Biochemist: The target is a HIT family protein from Pseudomonadota: MIIIDAQEPDYPGFCRVIWRDHVREMSDLTADEQQRLMALVFTVERALRSHFTPDKINLASFGNQVPHLHWHVIPRFTQDRHFPNPVWATASRDEGYRPRVTSEELRDLINSFME

The starting design is a 74-residue minibinder: MDIIKFFKKRGYEAIIDPEPDLRTGELRYSLYIFKSDDDEDDGIVINPFAAWLPEEPDEELLKELYKRAKKYLN

Computed backbone of the complex, before any changes:
Amino acid sequence: MIIIDAQEPDYPGFCRVIWRDHVREMSDLTADEQQRLMALVFTVERALRSHFTPDKINLASFGNQVPHLHWHVIPRFTQDRHFPNPVWATASRDEGYRPRVTSEELRDLINSFME
Amino acid sequence: MDIIKFFKKRGYEAIIDPEPDLRTGELRYSLYIFKSDDDEDDGIVINPFAAWLPEEPDEELLKELYKRAKKYLN
């Protein structure tokens, strides 16, 4: 499993947790594999909550055309570009709140929660 | 063109996701490239090379993206 910075300009801290092997559905994983994947998703969520103090975290898994299971982990703020809408829906405002973070800072933050 | 195989042969992993662009709503191909690691540890956090493309890349564009990704990741 890997964690990447999605590098979305409007959503600093937007991460993807990715299962490397080609698996179509979460229920195709064993129970142990499911638990390990979700534990990592929750570790990322806790790291983002600790640093950003967001109003919400959004968790989503799509991938209609992608052969990898992955979870989006998105810090949300009441003044972000789309709030209260999903980030894939209609924007609520032309520019939204976007706290500053570098990919290197994000990596170090999440790694500090892995151990 | 098998984009994942193209990069795997060159020592990289690739993920490509057709999705709506969060600003425009237009279809984009979100390509993420990172170093291959066959002895992977769970929970490795990486800063991938990212490219957001209006269409699936052809071979010529893939060679250009490989050159850029290699520079970024090394």
């Amino acid at each position: 499993m890997i964690i990447i910075d999605a590098q979305e300009p409007d959503y600093p801290g937007f991460c993807r947790v990715i299962w490397r092997d080609h698996v179509r559905e979460m229920s195709d994983l064993t129970a142990d594999e499911q638990q390990r994947l979700m534990a990592l998703v929750f570790t990322v969520e806790r790291a983002l909550r600790s640093h950003f103090t967001p109003d919400k975290i959004n968790l989503a898994s799509f991938g209609n055309q992608v052969p990898h299971l992955h979870w989006h982990v998105i810090p949300r703020f009441t003044q972000d570009r789309h709030f209260p809408n999903p980030v894939w829906a209609t924007a609520s405002r032309d520019e939204g709140y976007r706290p500053r973070v570098t990919s290197e800072e994000l990596r170090d933050l999440i790694n500090s929660f892995m151990e | 063109m098998d984009i994942i195989k193209f990069f795997k042969k060159r020592g990289y992993e690739a993920i490509i996701d057709p999705e709506p662009d969060l600003r425009t709503g237009e279809l984009r191909y979100s390509l993420y490239i990172f170093k291959s690691d066959d002895d992977e540890d769970d929970g490795i956090v990486i800063n991938p090379f990212a490219a957001w493309l209006p269409e699936e890349p052809d071979e010529e564009l893939l060679k250009e993206l490989y050159k850029r990704a290699k520079k970024y990741l090394n």

How does it sit?

Structural biologist: All structures and effects on binding here are computed, not measured. Binder residues 43 to 46 hydrogen-bond along the target's N-terminal backbone, with Y32 and F34 packing nearby. On another loop, L22 rests against target V87 and W88, while R23 forms salt bridges with target D10 and E95.

Biochemist: What does the first round of binder edits, D17L+S30N+D38E, do?

Structural biologist: D17, on the first strand, pairs with target R16; the others lack steady partners. The set is predicted to be harmless, leaving the starting design as our baseline. L17 packs against target I18 and H68, and E38 pairs with target R20, perhaps offsetting the lost bridge.

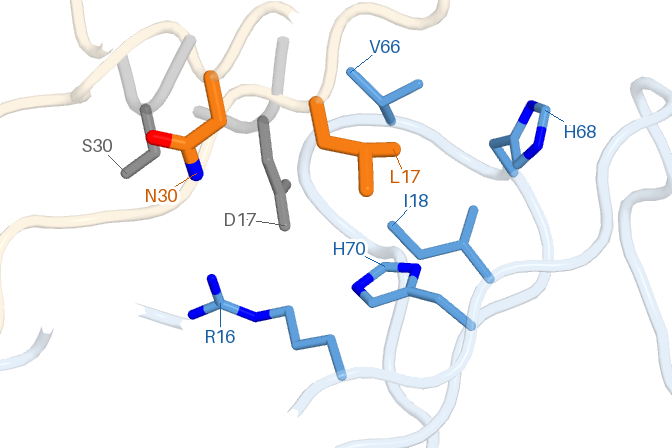
D17L+S30N near target R16, I18 and H68, with old side chains gray, new ones orange and target residues blue. Throughout, dashed lines are the polar contacts of just the one model drawn; the text goes by what most predictions agree on, which may be fewer bonds.

Biochemist: And P18A+D38E+E40G?

Structural biologist: Only P18 has a regular partner, target Q65. Predicted binding is about unchanged, so the baseline stays. Alanine still reaches that glutamine, suggesting the proline ring is dispensable.

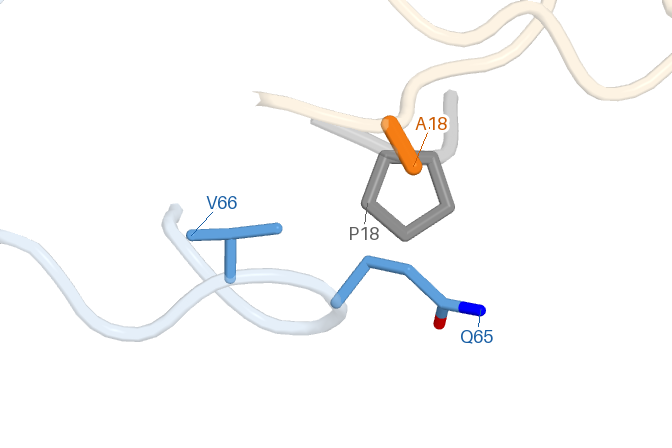
P18A beside target Q65 and V66.

Biochemist: What about R28E+F34G+P48G?

Structural biologist: On the second strand, R28 pairs with target E8 and F34 covers target I2; loop residue P48 meets target I4. This is predicted to be very harmful, and no reliable pose emerges. Charge reversal and lost packing could both contribute.

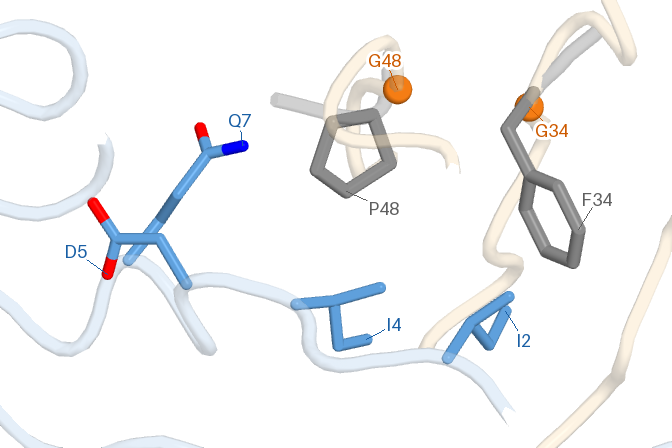
P48G+F34G laid onto the baseline pose, near target I2, I4 and Q7.

Biochemist: How does D17H+R23K+W52Y fare?

Structural biologist: D17 and R23 hold salt bridges, and W52 lies along target Q7, E8 and P9. The variant is predicted to bind more weakly. K23 touches target P9 instead of the acids, so positive charge alone may not suffice, though H17 also loses its bridge and Y52 covers less.

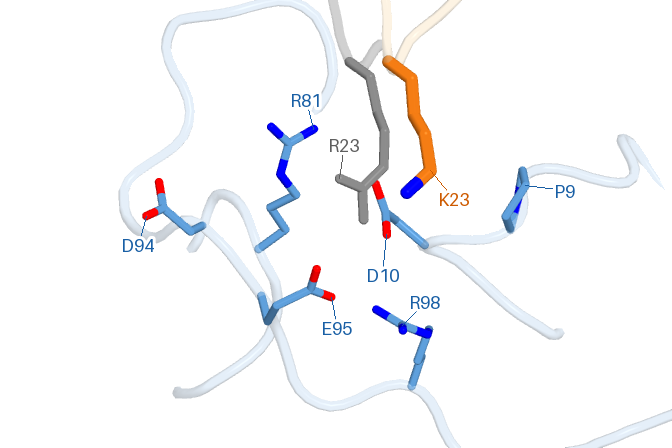
R23K among target P9, D10 and E95.

Biochemist: And E19P+R28H+E40V?

Structural biologist: E19 pairs with target R16 and R28 with target E8, while E40 is free. These edits are expected to hurt badly. The placement becomes uncertain, but lost charge pairing or a proline distorting the strand could be responsible.

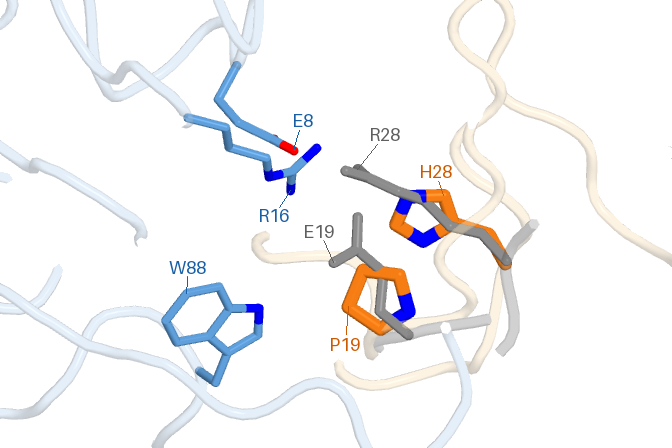
E19P+R28H near target E8, R16 and W88.

Biochemist: What happens with R23H+Y32F+A50S?

Structural biologist: R23 bridges the target's acids, Y32 hydrogen-bonds to the backbone of target A6, and A50 grazes target Q7. The round is predicted to destabilize the complex. H23 hydrogen-bonds to target D10 without a salt bridge, and F32 lacks the bonding hydroxyl; either loss may matter.

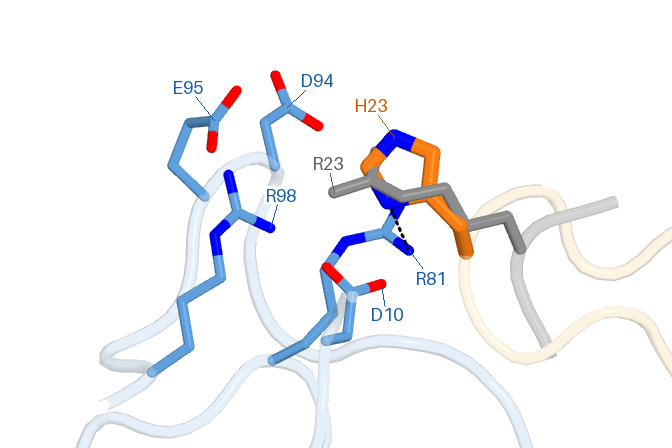
R23H near target D10, R81 and E95.

Biochemist: And I15V+R23I+D41G?

Structural biologist: I15 rests on target I18, R23 has its bridges, and D41 brushes target M1. Weaker binding is predicted. The binder shifts, V15 scarcely reaches the target, and I23 settles against target E8, Y11 and V87. That packing apparently cannot cover the losses.

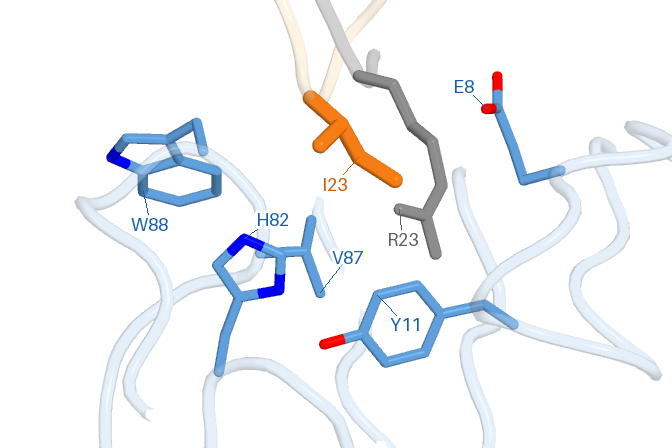
R23I near target E8, Y11 and V87, with the old binder laid onto the new pose.

Biochemist: What of R23H+R28N+F34M?

Structural biologist: Both arginines pair with target acids, and F34 sits on target I2. This is predicted to destabilize the complex severely. No trustworthy pose remains, though removing both arginines is a plausible cause.

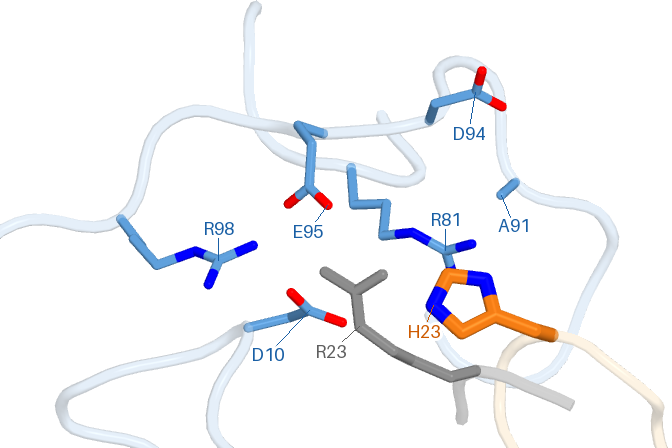
R23H laid onto the baseline pose, near target D10, R81 and E95.

Biochemist: How about G43M+V45S+A50E?

Structural biologist: G43 bonds to the backbone of target M1, V45 nestles among target I3, R107, I110 and N111, and A50 skims target Q7. Much weaker binding is predicted. S45 bonds to the backbone of target I3 but loses valine's packing, and M43 loses glycine's hydrogen bond. Both probably loosen this edge, despite E50 bonding to target Q7.

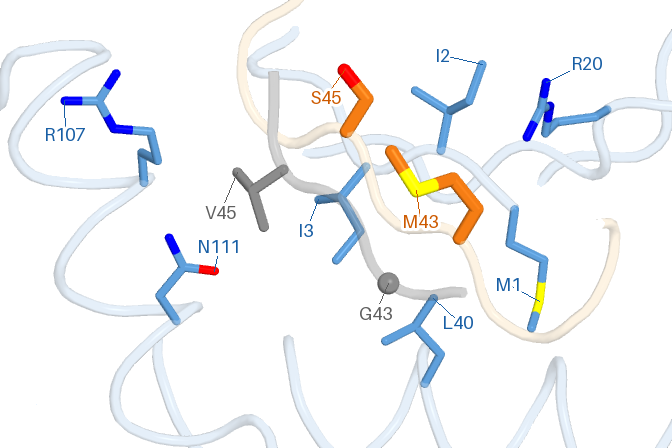
V45S+G43M near target M1, I3, R107 and N111.

Biochemist: And L22P+R23E+W52F?

Structural biologist: L22 contacts target E8, V87 and W88 beside R23's bridges, and W52 spans target Q7 to P9. The combination is expected to hurt. P22 leaves the hydrophobic partners, E23 makes no bridge, and F52 keeps only target Q7, so the damage is probably shared.

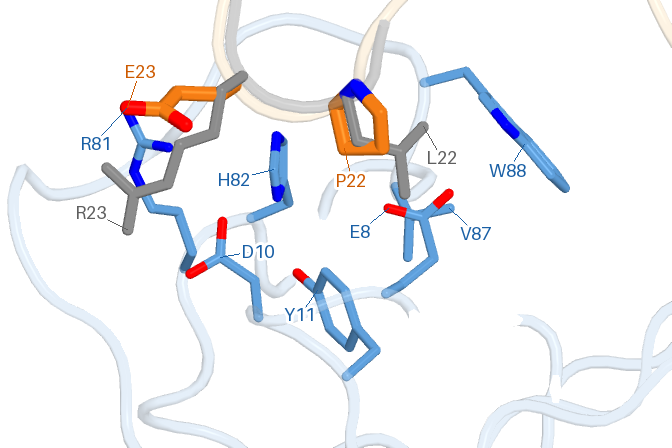
L22P+R23E near target D10, R81, V87 and W88.

Biochemist: What about L22I+R23N+W52Y?

Structural biologist: The same contacts are at stake, and this too is predicted to be harmful. In a shifted pose, I22 retains target V87 and W88, while N23 hydrogen-bonds to target R81. The missing bridges or Y52's reduced packing seem likelier causes than isoleucine.

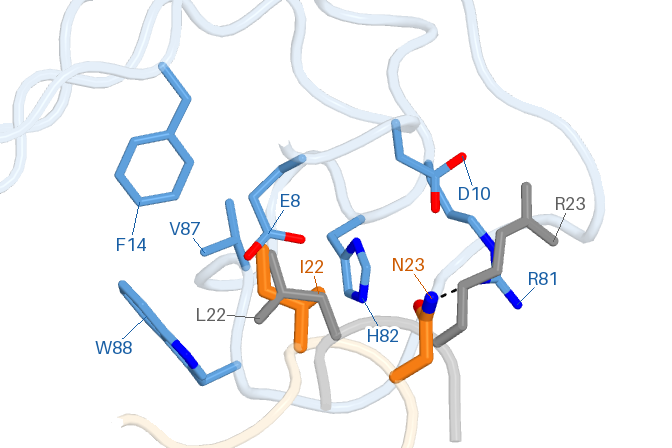
L22I+R23N near target F14, R81, V87 and W88.

Biochemist: And D17L+P18A+D38E?

Structural biologist: D17 contacts target R16 and V66, P18 meets target Q65, and D38 is unengaged. This variant is predicted to bind more tightly and becomes the baseline. L17 lies against target R16, while binder D2, I4 and P20 gain target Q65, V66 and W88, respectively. Each edit appeared in a neutral round, so the benefit may depend on the combination.

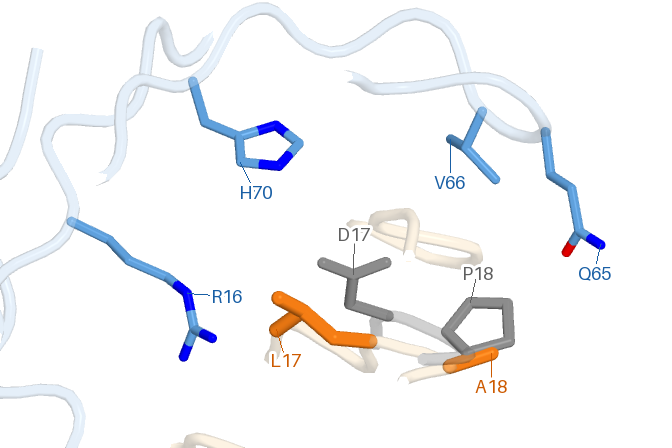
D17L+P18A near target R16, Q65 and V66.

Biochemist: From there, what does L17A+L22E+E40D do?

Structural biologist: L17 touches target R16, L22 sits among target Y11, V87 and W88, and E40 now pairs with target R20. The edits are predicted to be very harmful. All three positions largely disengage; a carboxylate probably suits leucine's hydrophobic site poorly.

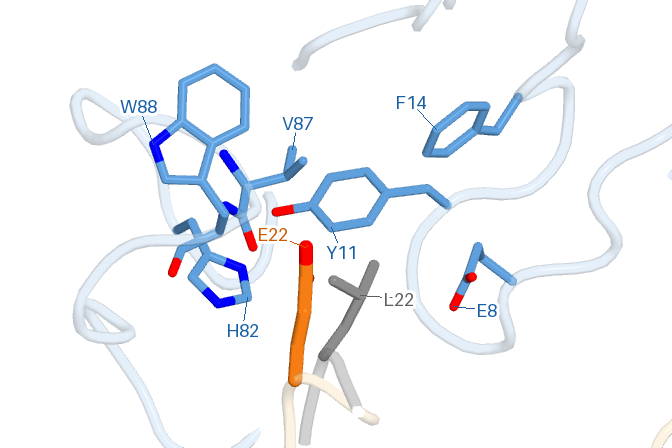
L22E among target Y11, V87 and W88.

Biochemist: And F6L+E40W+I46W?

Structural biologist: Helix residue F6 touches target R20 and H68, E40 pairs with that arginine, and I46 meets target I2 and I4. The set is expected to hurt. L6 loses contact, W40 trades its bridge for packing, and W46 keeps only the backbone bond to target I3. Any of these could contribute.

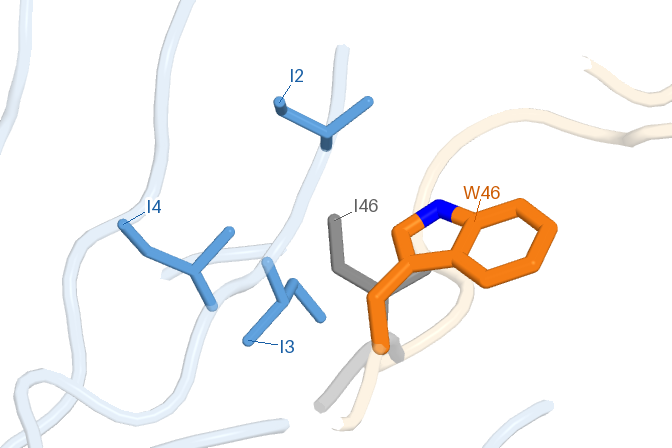
I46W beside target I2, I3 and I4.

Biochemist: How about S36N+D37E+E40D?

Structural biologist: These loop residues lie near target R20, with only E40 properly engaged. The round is predicted to be harmless, and the baseline stands. D40 loses the salt bridge, suggesting it contributes little.

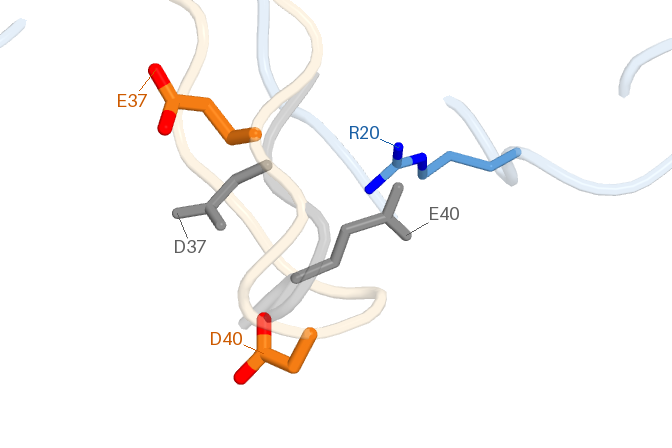
E40D+D37E around target R20.

Biochemist: And R23Q+Y32A+I46M?

Structural biologist: R23 holds the target's acids, Y32 contacts target I4, A6 and R16, and I46 lies along the target's first strand. Far weaker binding is predicted, without a dependable pose. Losing both the charge and the aromatic ring may explain it.

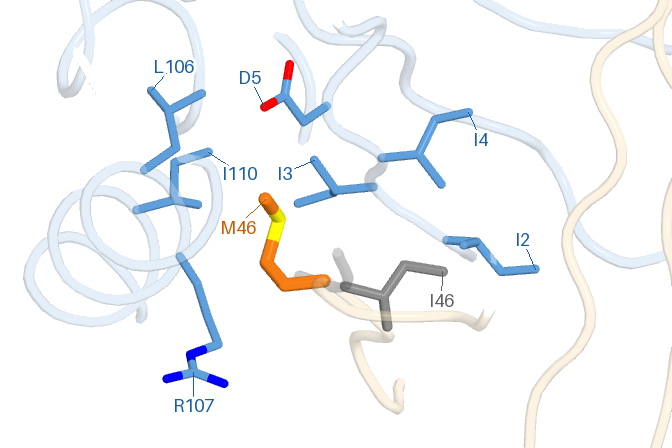
I46M near target I2, I3 and I4.

Biochemist: What follows from P20L+L22Q+R28Y?

Structural biologist: P20 and L22 share target W88, and R28 pairs with target E8. This is expected to hurt greatly. L20 disengages, Q22 only skims the surface, and Y28 replaces the salt bridge with a hydrogen bond. Lost hydrophobic packing probably contributes.

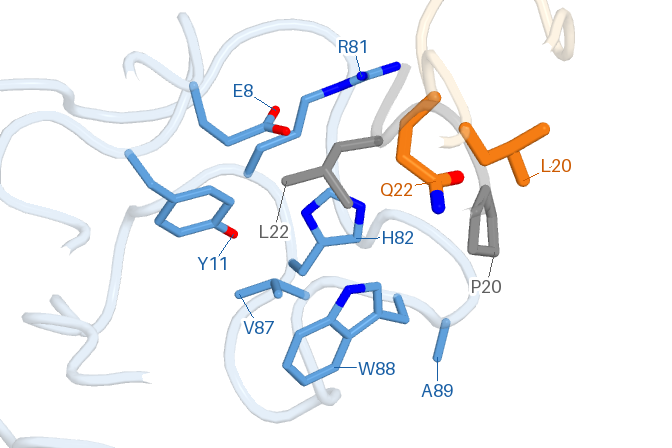
L22Q+P20L near target H82, V87 and W88.

Biochemist: And P20D+L22E+R23E?

Structural biologist: These residues cover target W88 and bridge to target D10 and E95. The edits are predicted to destabilize the complex greatly. The binder moves, and although E23 pairs with target R81, D20 and E22 hardly make contact. Acids seem ill suited to a hydrophobic patch bordered by other acids.

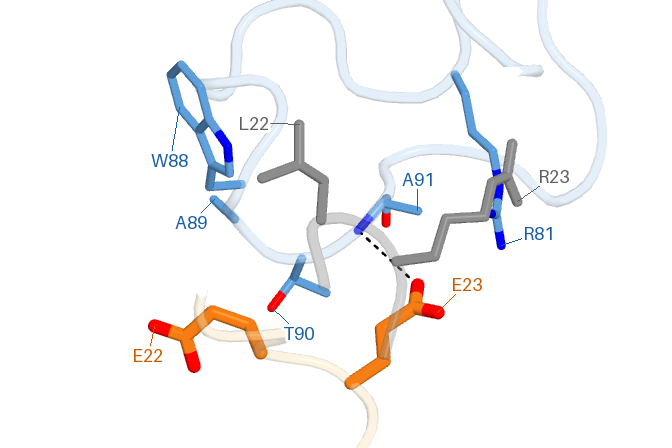
L22E+R23E near target R81, W88 and A89, with the old binder laid onto the new pose.

Biochemist: What about I4D+S30N+I46G?

Structural biologist: Binder I4 touches target V66, S30 is free, and I46 packs against target I2 and I4. The round is predicted to be helpful and becomes the baseline. D4 has no steady partner, N30 grazes target R16, and G46 keeps the backbone bond to target I3. The pose shifts, bringing I15 and L17 against target H68. Less bulk at position 46 might permit this, but no edit is isolated.

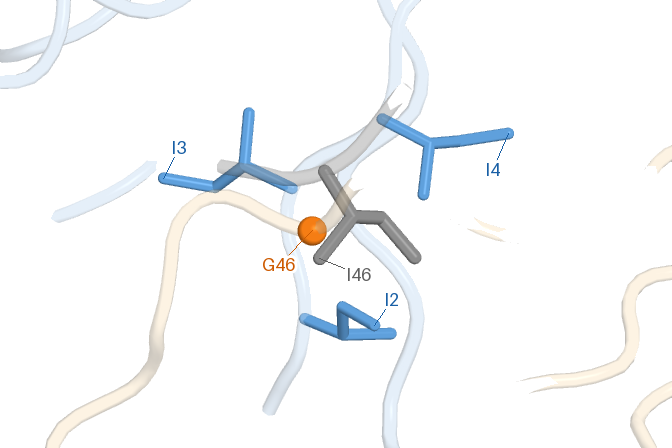
I46G beside target I2, I3 and I4.

Biochemist: Which design is best overall?

Structural biologist: The one carrying I4D+D17L+P18A+S30N+D38E+I46G, predicted to bind far more tightly than the start: MDIDKFFKKRGYEAIILAEPDLRTGELRYNLYIFKSDEDEDDGIVGNPFAAWLPEEPDEELLKELYKRAKKYLN

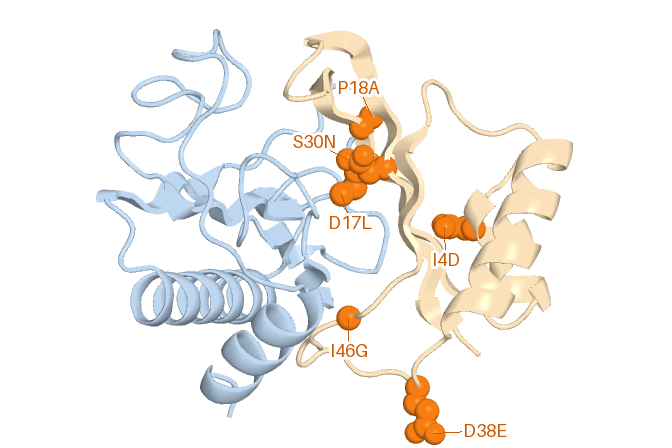
The final complex, with the target pale blue, the binder pale orange and side chains that differ from the start as orange spheres.

Biochemist: So what does this target want?

Structural biologist: The predictions favor a hydrophobic residue at binder position 22 against target V87 and W88, flanked by P20, with arginines at 23 and 28 reaching target D10, E95 and E8. They favor nonpolar I15 and L17 over target I18 and H68, aromatic Y32 and F34 over target I4 and I2, and V45 between the target's first strand and last helix. Binder positions 44 and 46 supply backbone hydrogen bonds, and glycine suffices at 46.

Since the edits came in groups, these individual roles are inferences. The binder loop from 36 to 40 appears tolerant, but the predictions disfavor designs that replace either arginine, put polar residues at 22 or 45, or strip the aromatic rings.